Interviewer: How does a nanobody grip a mostly helical surface where tryptophans and leucines lie among charged side chains? It has to cover the greasy parts without stranding a charge. Our target is an HxlR family transcriptional regulator from Streptomyces.

The target sequence: MTRSRAQDPDVCGVTAAIAVIDGKWKTSLLWLLESGPHRPAELRRRLPGLSEKVLTQALREMEEDGLVHREVYDVLPPKTVYTLTGFGRDLSDALGPVSDWGHRRLERLRDRATASRHTTTTPPPVLPPRP

The starting nanobody: QLQLVESGGGLVQAGGSMRLSCAASGTFLIYYMGWHRQAPGKQRELVAKIYRYGIYYDDSVKGRFTISRDNTKNTVYLQMNSLKVEDTAVYYCAASAPGEPDNTYWGQGTQVTVSS

Folding the sequences together gives this model.
Amino acid sequence: MTRSRAQDPDVCGVTAAIAVIDGKWKTSLLWLLESGPHRPAELRRRLPGLSEKVLTQALREMEEDGLVHREVYDVLPPKTVYTLTGFGRDLSDALGPVSDWGHRRLERLRDRATASRHTTTTPPPVLPPRP
Amino acid sequence: QLQLVESGGGLVQAGGSMRLSCAASGTFLIYYMGWHRQAPGKQRELVAKIYRYGIYYDDSVKGRFTISRDNTKNTVYLQMNSLKVEDTAVYYCAASAPGEPDNTYWGQGTQVTVSS
């Protein structure tokens, strides 16, 4: 739960940036919030496998790090909406090319695993894989 | 679940043009989309991909094919110009979405046949 926020004068700027995007979901949350304000339920619908507990904790940490802003509207029932801060948007923009590179890496890993399984000289079936 | 539906395939003369579409249904965040193709007796090969910021083409189609994306419709397009007989294949839409590490989702495919 508690993350290191220590100021380390020898920390590389990349290392400092990585420290605020730890875990599985924060980079995807940044990406979703680029398109505008979201309620927590909307974020969960867009990110399958994201539990309410994990989302709540991630958003709390991101707010603490100045990446998102939480607005609570005084209505019944109370409505909570998250938006990117300017600082959060700057970070999300900086991560775009890194995300593209990472996806190409995952594709390379998947391609190598598939090649290892196809050791026969017979062509594979024409049918596409299914989810 | 994310489902992908391709459309736009068919028969076209060499030198002609064709536009493929692939619509993604569902609410998932989609990291990237692309097109692969598989000719009879050959392995499926990448044709084009559109990521968050970058676009990549196979060398065999560069300059002739254009991939684009309409984020409001969660739809990717493949404009195919100057078609050649060797472009004949089943074209598959693909998408990457969050969840399991091996999260490539595929459409059923659409046949493109280029006659000389």

Designer: Every structure and binding effect here is a computed prediction, with nothing measured. Numbering runs sequentially along each chain and follows no antibody scheme.

Interviewer: What does Y51F/D102A do to the nanobody?

Designer: The modelled interface is about unchanged, so the start remains the best design so far. In CDR2, Y51 lies against target D100 and H103 and hydrogen-bonds to target E107. Phenylalanine, lacking the hydroxyl, keeps only the H103 contact as the pose shifts. In CDR3, D102A gives up just a glancing touch on target R110.

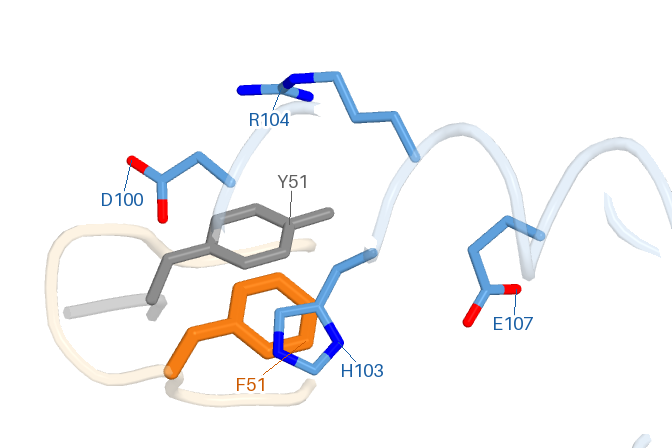
Y51F beside target D100, H103 and E107, with the old side chain gray, the new one orange and target residues blue. These views use one predicted model apiece and draw its polar contacts as dashes; only those that persist from model to model count as bonds in the text.

Interviewer: And K49R/Y56W, both in CDR2?

Designer: The modelled interface deteriorates. K49 forms a salt bridge with target E107, and Y56 rests on target R104. Both replacements keep the chemical class but add bulk, so crowding is plausible, though the variant has no reliable pose to inspect.

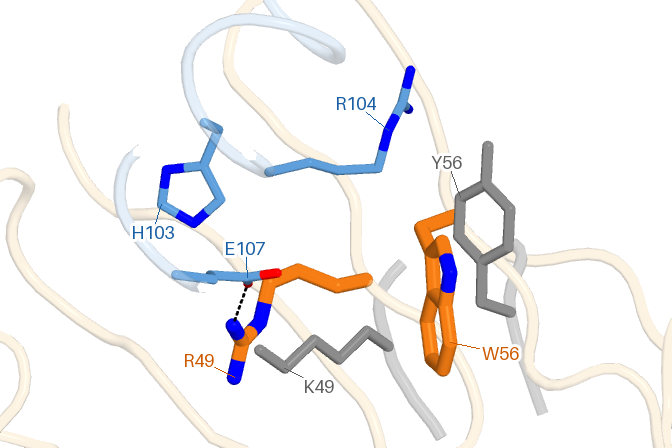
K49R/Y56W near target H103, R104 and E107.

Interviewer: What about R52K/Y105F?

Designer: The modelled interface improves greatly, and both edits carry forward. Like the arginine, K52 in CDR2 lies on target W31, pairs with target E34 and hydrogen-bonds to target S92. CDR3 position 105 has no lasting contact before or after. The pose shifts, bringing framework L46 onto target R110 and K49 onto target H103, while G54 loses its backbone hydrogen bond to target D100. That reseating may help, but the edited residues' own contacts don't explain the gain.

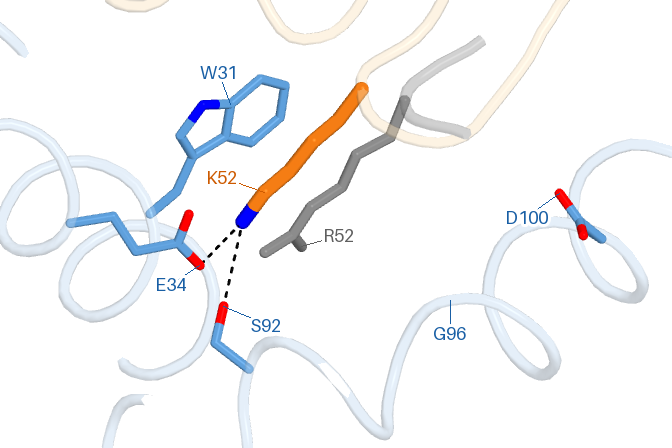
R52K among target W31, E34 and S92.

Interviewer: From there, how does L29Y/Y32V/Y53H fare?

Designer: It makes the modelled interface deteriorate sharply, leaving no dependable pose. In CDR1, L29 nestles among target S28, W31, L32 and L47, and Y32 touches target H103. In CDR2, Y53 covers target L95, G96 and S99. The step adds a hydroxyl at a greasy patch and shrinks two contacting side chains, any of which could be costly.

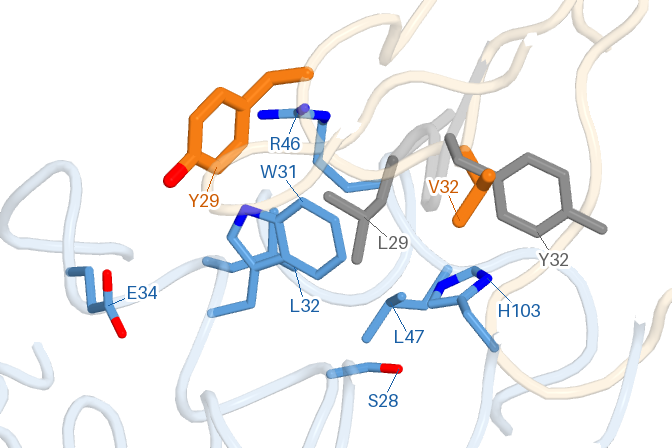
L29Y/Y32V laid onto the earlier pose, near target W31, L32, L47 and H103.

Interviewer: What happens with L29V/P98F/G99I?

Designer: The modelled interface deteriorates badly, and the binder's placement becomes uncertain. Valine has less reach than L29. In CDR3, P98 sits against target W25, L47 and P48, while the G99 backbone hydrogen-bonds to target K24. Proline and glycine have unusual backbone preferences, so replacing them may reshape the loop.

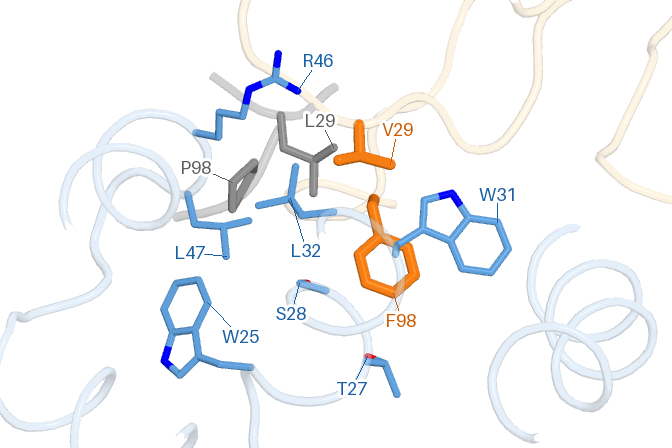
L29V/P98F beside target W25, W31, L32 and L47.

Interviewer: And Y51G/G99A/E100D?

Designer: There is a large deterioration in the modelled interface, with no trustworthy pose. In the best design so far, Y51 hydrogen-bonds to target D100 and leans on target H103, and glycine has no side chain for either job. Binder G99 and E100 both hold target K24, the latter by a salt bridge, so an added methyl and a shorter acid could disturb that contact too.

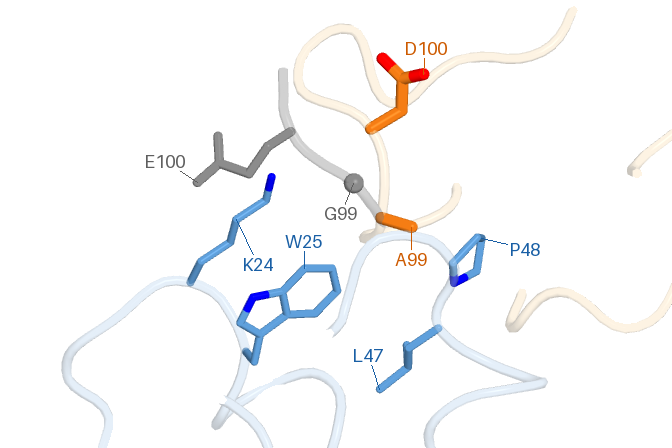
G99A/E100D near target K24, W25 and P48.

Interviewer: How about F28I/L29K/G99R?

Designer: The modelled interface deteriorates severely, and no pose is convincing. F28 in CDR1 rests on target P48, and isoleucine at least stays hydrophobic. Lysine at 29, however, would bring a charge among target W31, L32 and L47, and arginine at 99 would approach the like charge of target K24. Either is a plausible cause.

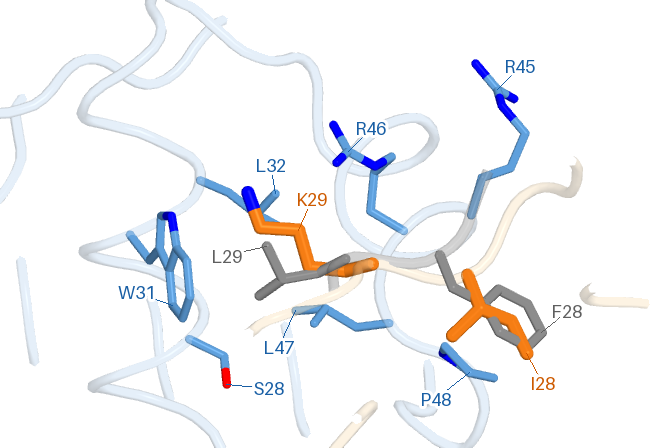
F28I/L29K laid onto the earlier pose, by target W31, L32, L47 and P48.

Interviewer: What comes of Y31F/Y51N/Y56F?

Designer: This step makes the modelled interface deteriorate greatly, with the pose unresolved. Y31F removes the CDR1 hydroxyl that bonds to target S28, Y51N removes the ring lying on target H103, and Y56F trims a side chain touching target E107. Losing a whole ring is the biggest chemical change, but the effects can't be separated.

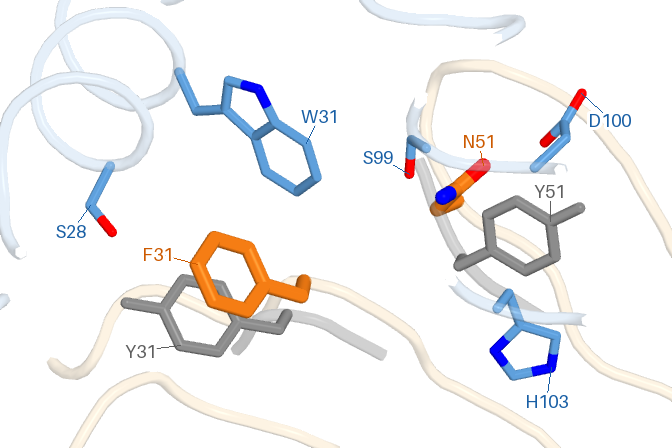
Y31F/Y51N with target S28, W31, D100 and H103.

Interviewer: And F28I/L29F/S96A?

Designer: The modelled interface improves, so all three edits join R52K/Y105F in the best design so far. I28 keeps the contact with target P48. F29 lies against target W31, L32 and L47, leaving target S28 but preserving the backbone hydrogen bond to target R46. A nonpolar ring may suit that patch, though no edit is isolated. CDR3 position 96 still has no stable contact.

Elsewhere, Y53 gains a hydrogen bond to target S92, Y51 reaches target S99 and L46 meets target E107. In exchange, Y31 largely lets go of target S28 and W31, and T27 loses its bond to the backbone of target R45.

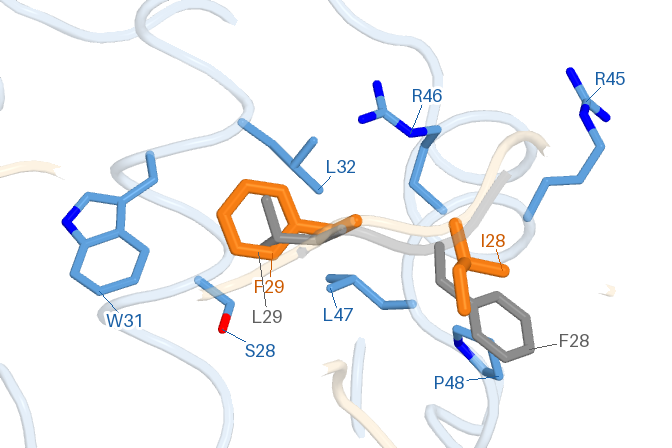
F28I/L29F beside target W31, L32, L47 and P48.

Interviewer: What does G54Y/G99W do on that background?

Designer: The modelled interface deteriorates steeply, with no credible placement. G54 in CDR2 only grazes target D100, and G99 holds target K24 through its backbone. Large rings may not fit at these sites, or the loops may need backbone angles that glycine adopts most easily.

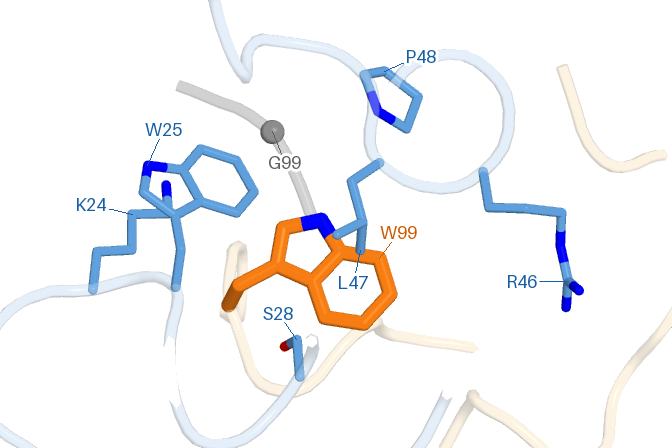
G99W laid onto the earlier pose, near target K24, W25 and L47.

Interviewer: And Y53S/Y56I/E100D?

Designer: Here the modelled interface deteriorates greatly. Y53 spreads over target W31, L95, G96 and S99 and hydrogen-bonds to target W31 and S92. In the shifted pose, serine keeps only G96 from that set and bonds to target D100 instead. I56 gives up target E107 and just brushes target R104, while the shortened CDR3 acid leaves target G49. Binder K49 also loses target H103. New contacts, including some from Y31 and Y32, apparently can't replace the lost packing.

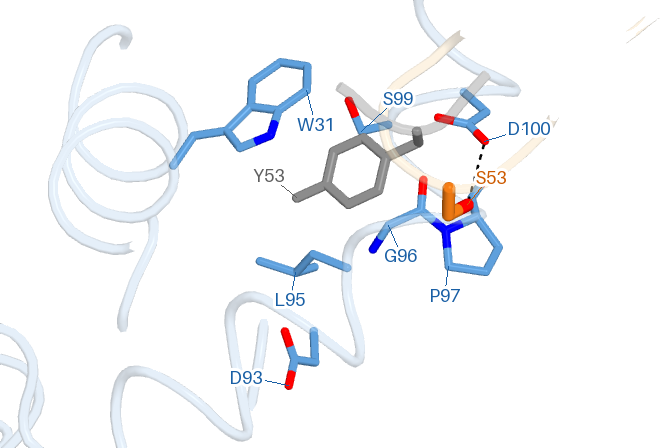
Y53S among target W31, L95, G96, S99 and D100.

Interviewer: How does K52A/P101N turn out?

Designer: The modelled interface deteriorates heavily, and the pose is lost. Alanine has neither the long chain that K52 lays on target W31 nor the charge that pairs with target E34. That seems the likelier cause, since P101 in CDR3 hardly meets target K24, although the proline may shape its loop.

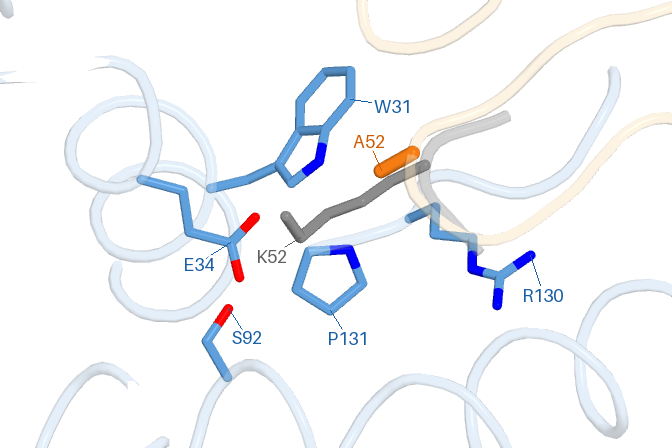
K52A near target W31, E34 and S92.

Interviewer: What about F29L/Y56T/E100D?

Designer: A sharp deterioration of the modelled interface follows, without a reliable pose. Three contacting side chains shrink: F29 on the target's hydrophobic patch, Y56 on target E107 and E100 on target G49. Leucine at 29 supports a pose in the earlier designs, so the other edits or the changed background probably contribute.

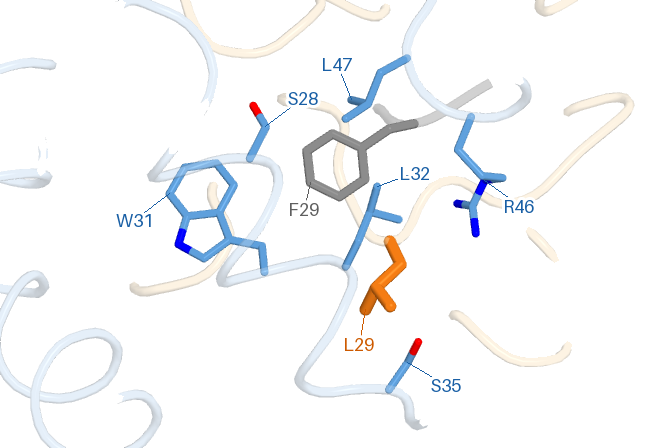
F29L laid onto the earlier pose, beside target W31, L32 and L47.

Interviewer: And Y51H/T104I?

Designer: The modelled interface deteriorates by a wide margin. Y51 contacts target S99, D100 and H103, with a hydrogen bond to that aspartate, whereas histidine merely skims the serine. As the pose shifts, K49 loses its salt bridge to target E107 and Y32 leaves target H103. CDR3 position 104 has no persistent contact either way, which points to Y51H without proving it.

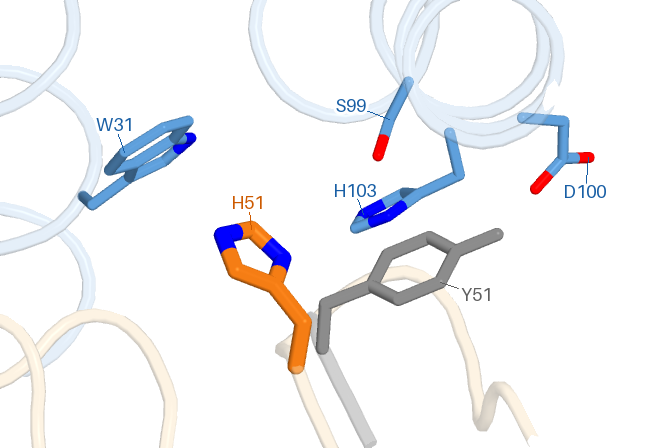
Y51H with target S99, D100 and H103.

Interviewer: What is the effect of K52R/G99L?

Designer: The modelled interface deteriorates severely, and no clear pose emerges. Arginine at 52 reaches target W31 and E34 in the starting design, just as lysine does now, though it may seat the binder differently. Leucine at 99 could also distort the backbone that bonds to target K24.

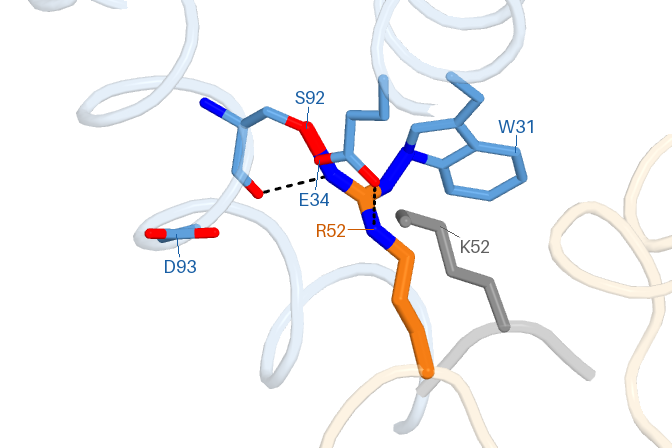
K52R beside target W31, E34 and S92.

Interviewer: And F29L/Y53N/G54K?

Designer: With these, the modelled interface deteriorates greatly and the placement is unreliable. F29 and Y53 both press on target W31, so the step removes two rings from around it. Lysine at 54 might in principle pair with nearby target D100, but nothing shows that it does.

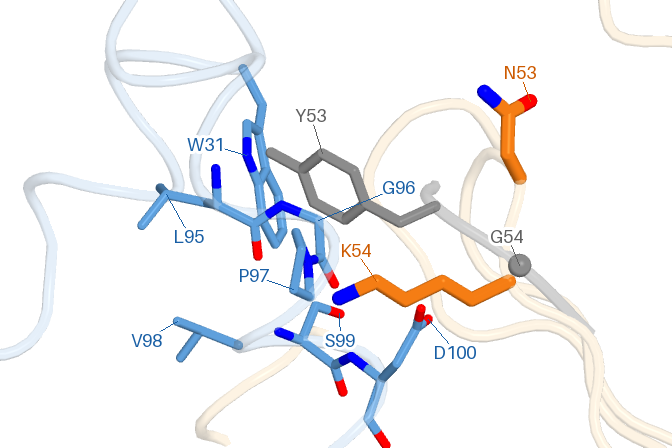
Y53N/G54K laid onto the earlier pose, near target W31, G96, S99 and D100.

Interviewer: How does Y31R/Y51W do?

Designer: The modelled interface deteriorates badly, leaving the pose in doubt. Y31 only lightly touches target S28 and W31, but arginine would add a charge beside the hydrophobic patch. Tryptophan at 51 is bulkier than tyrosine and lacks the hydroxyl for target D100, so being aromatic may not be enough.

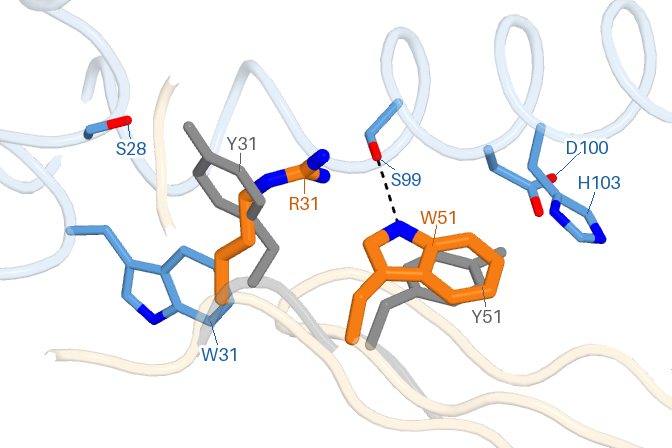
Y31R/Y51W with target S28, W31, D100 and H103.

Interviewer: And F29L/P98L?

Designer: The modelled interface deteriorates sharply, with no dependable pose. F29 and P98 both touch target L47, and the proline also lies on target W25. Both replacements are hydrophobic, which suggests that shape or loop stiffness matters as well as greasiness.

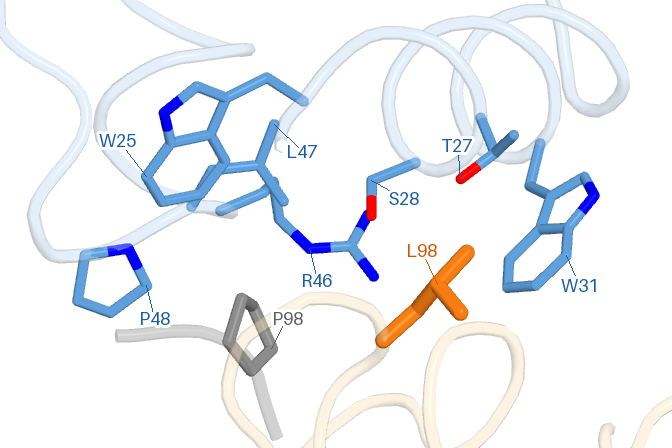
P98L laid onto the earlier pose, beside target W25, L47 and P48.

Interviewer: Which design ranks highest overall?

Designer: The one carrying F28I/L29F/R52K/S96A/Y105F. Its modelled interface improves greatly on the start and is predicted with confidence.

Its sequence: QLQLVESGGGLVQAGGSMRLSCAASGTIFIYYMGWHRQAPGKQRELVAKIYKYGIYYDDSVKGRFTISRDNTKNTVYLQMNSLKVEDTAVYYCAAAAPGEPDNTFWGQGTQVTVSS

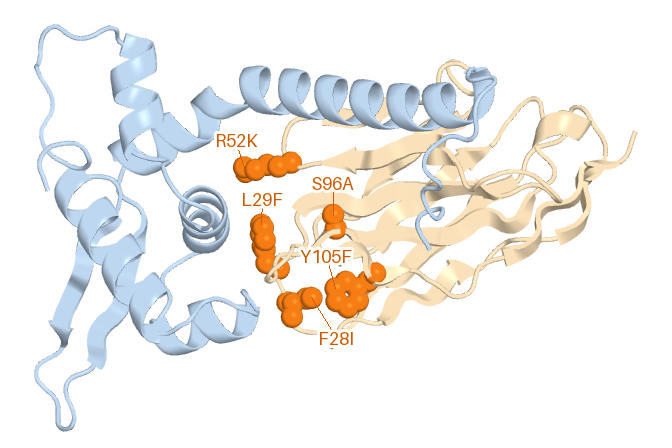
The final complex, with the target pale blue, the binder pale orange and side chains that differ from the start as orange spheres.

Interviewer: So what does this target want from a binder?

Designer: The predictions favor hydrophobic cover around target W31, bordered by matched charges. In CDR1, that means a nonpolar side chain at 29, phenylalanine in the best design, and another at 28 against target P48. In CDR2, they favor tyrosines at 51 and 53, which both pack and hydrogen-bond along the target helix, and another at 56. Lysines at 49 and 52 meet target E107 and E34 respectively. In CDR3, they favor P98 against target W25 and L47, followed by G99, whose backbone holds target K24.

They disfavor shrinking the CDR2 tyrosines, putting a polar group at 29, removing the charge at 52 and replacing the glycines at 54 or 99. Since every step combines edits, these are inferences from patterns. The most repeated warning is at G99, where every variant with a side chain has a far poorer modelled interface.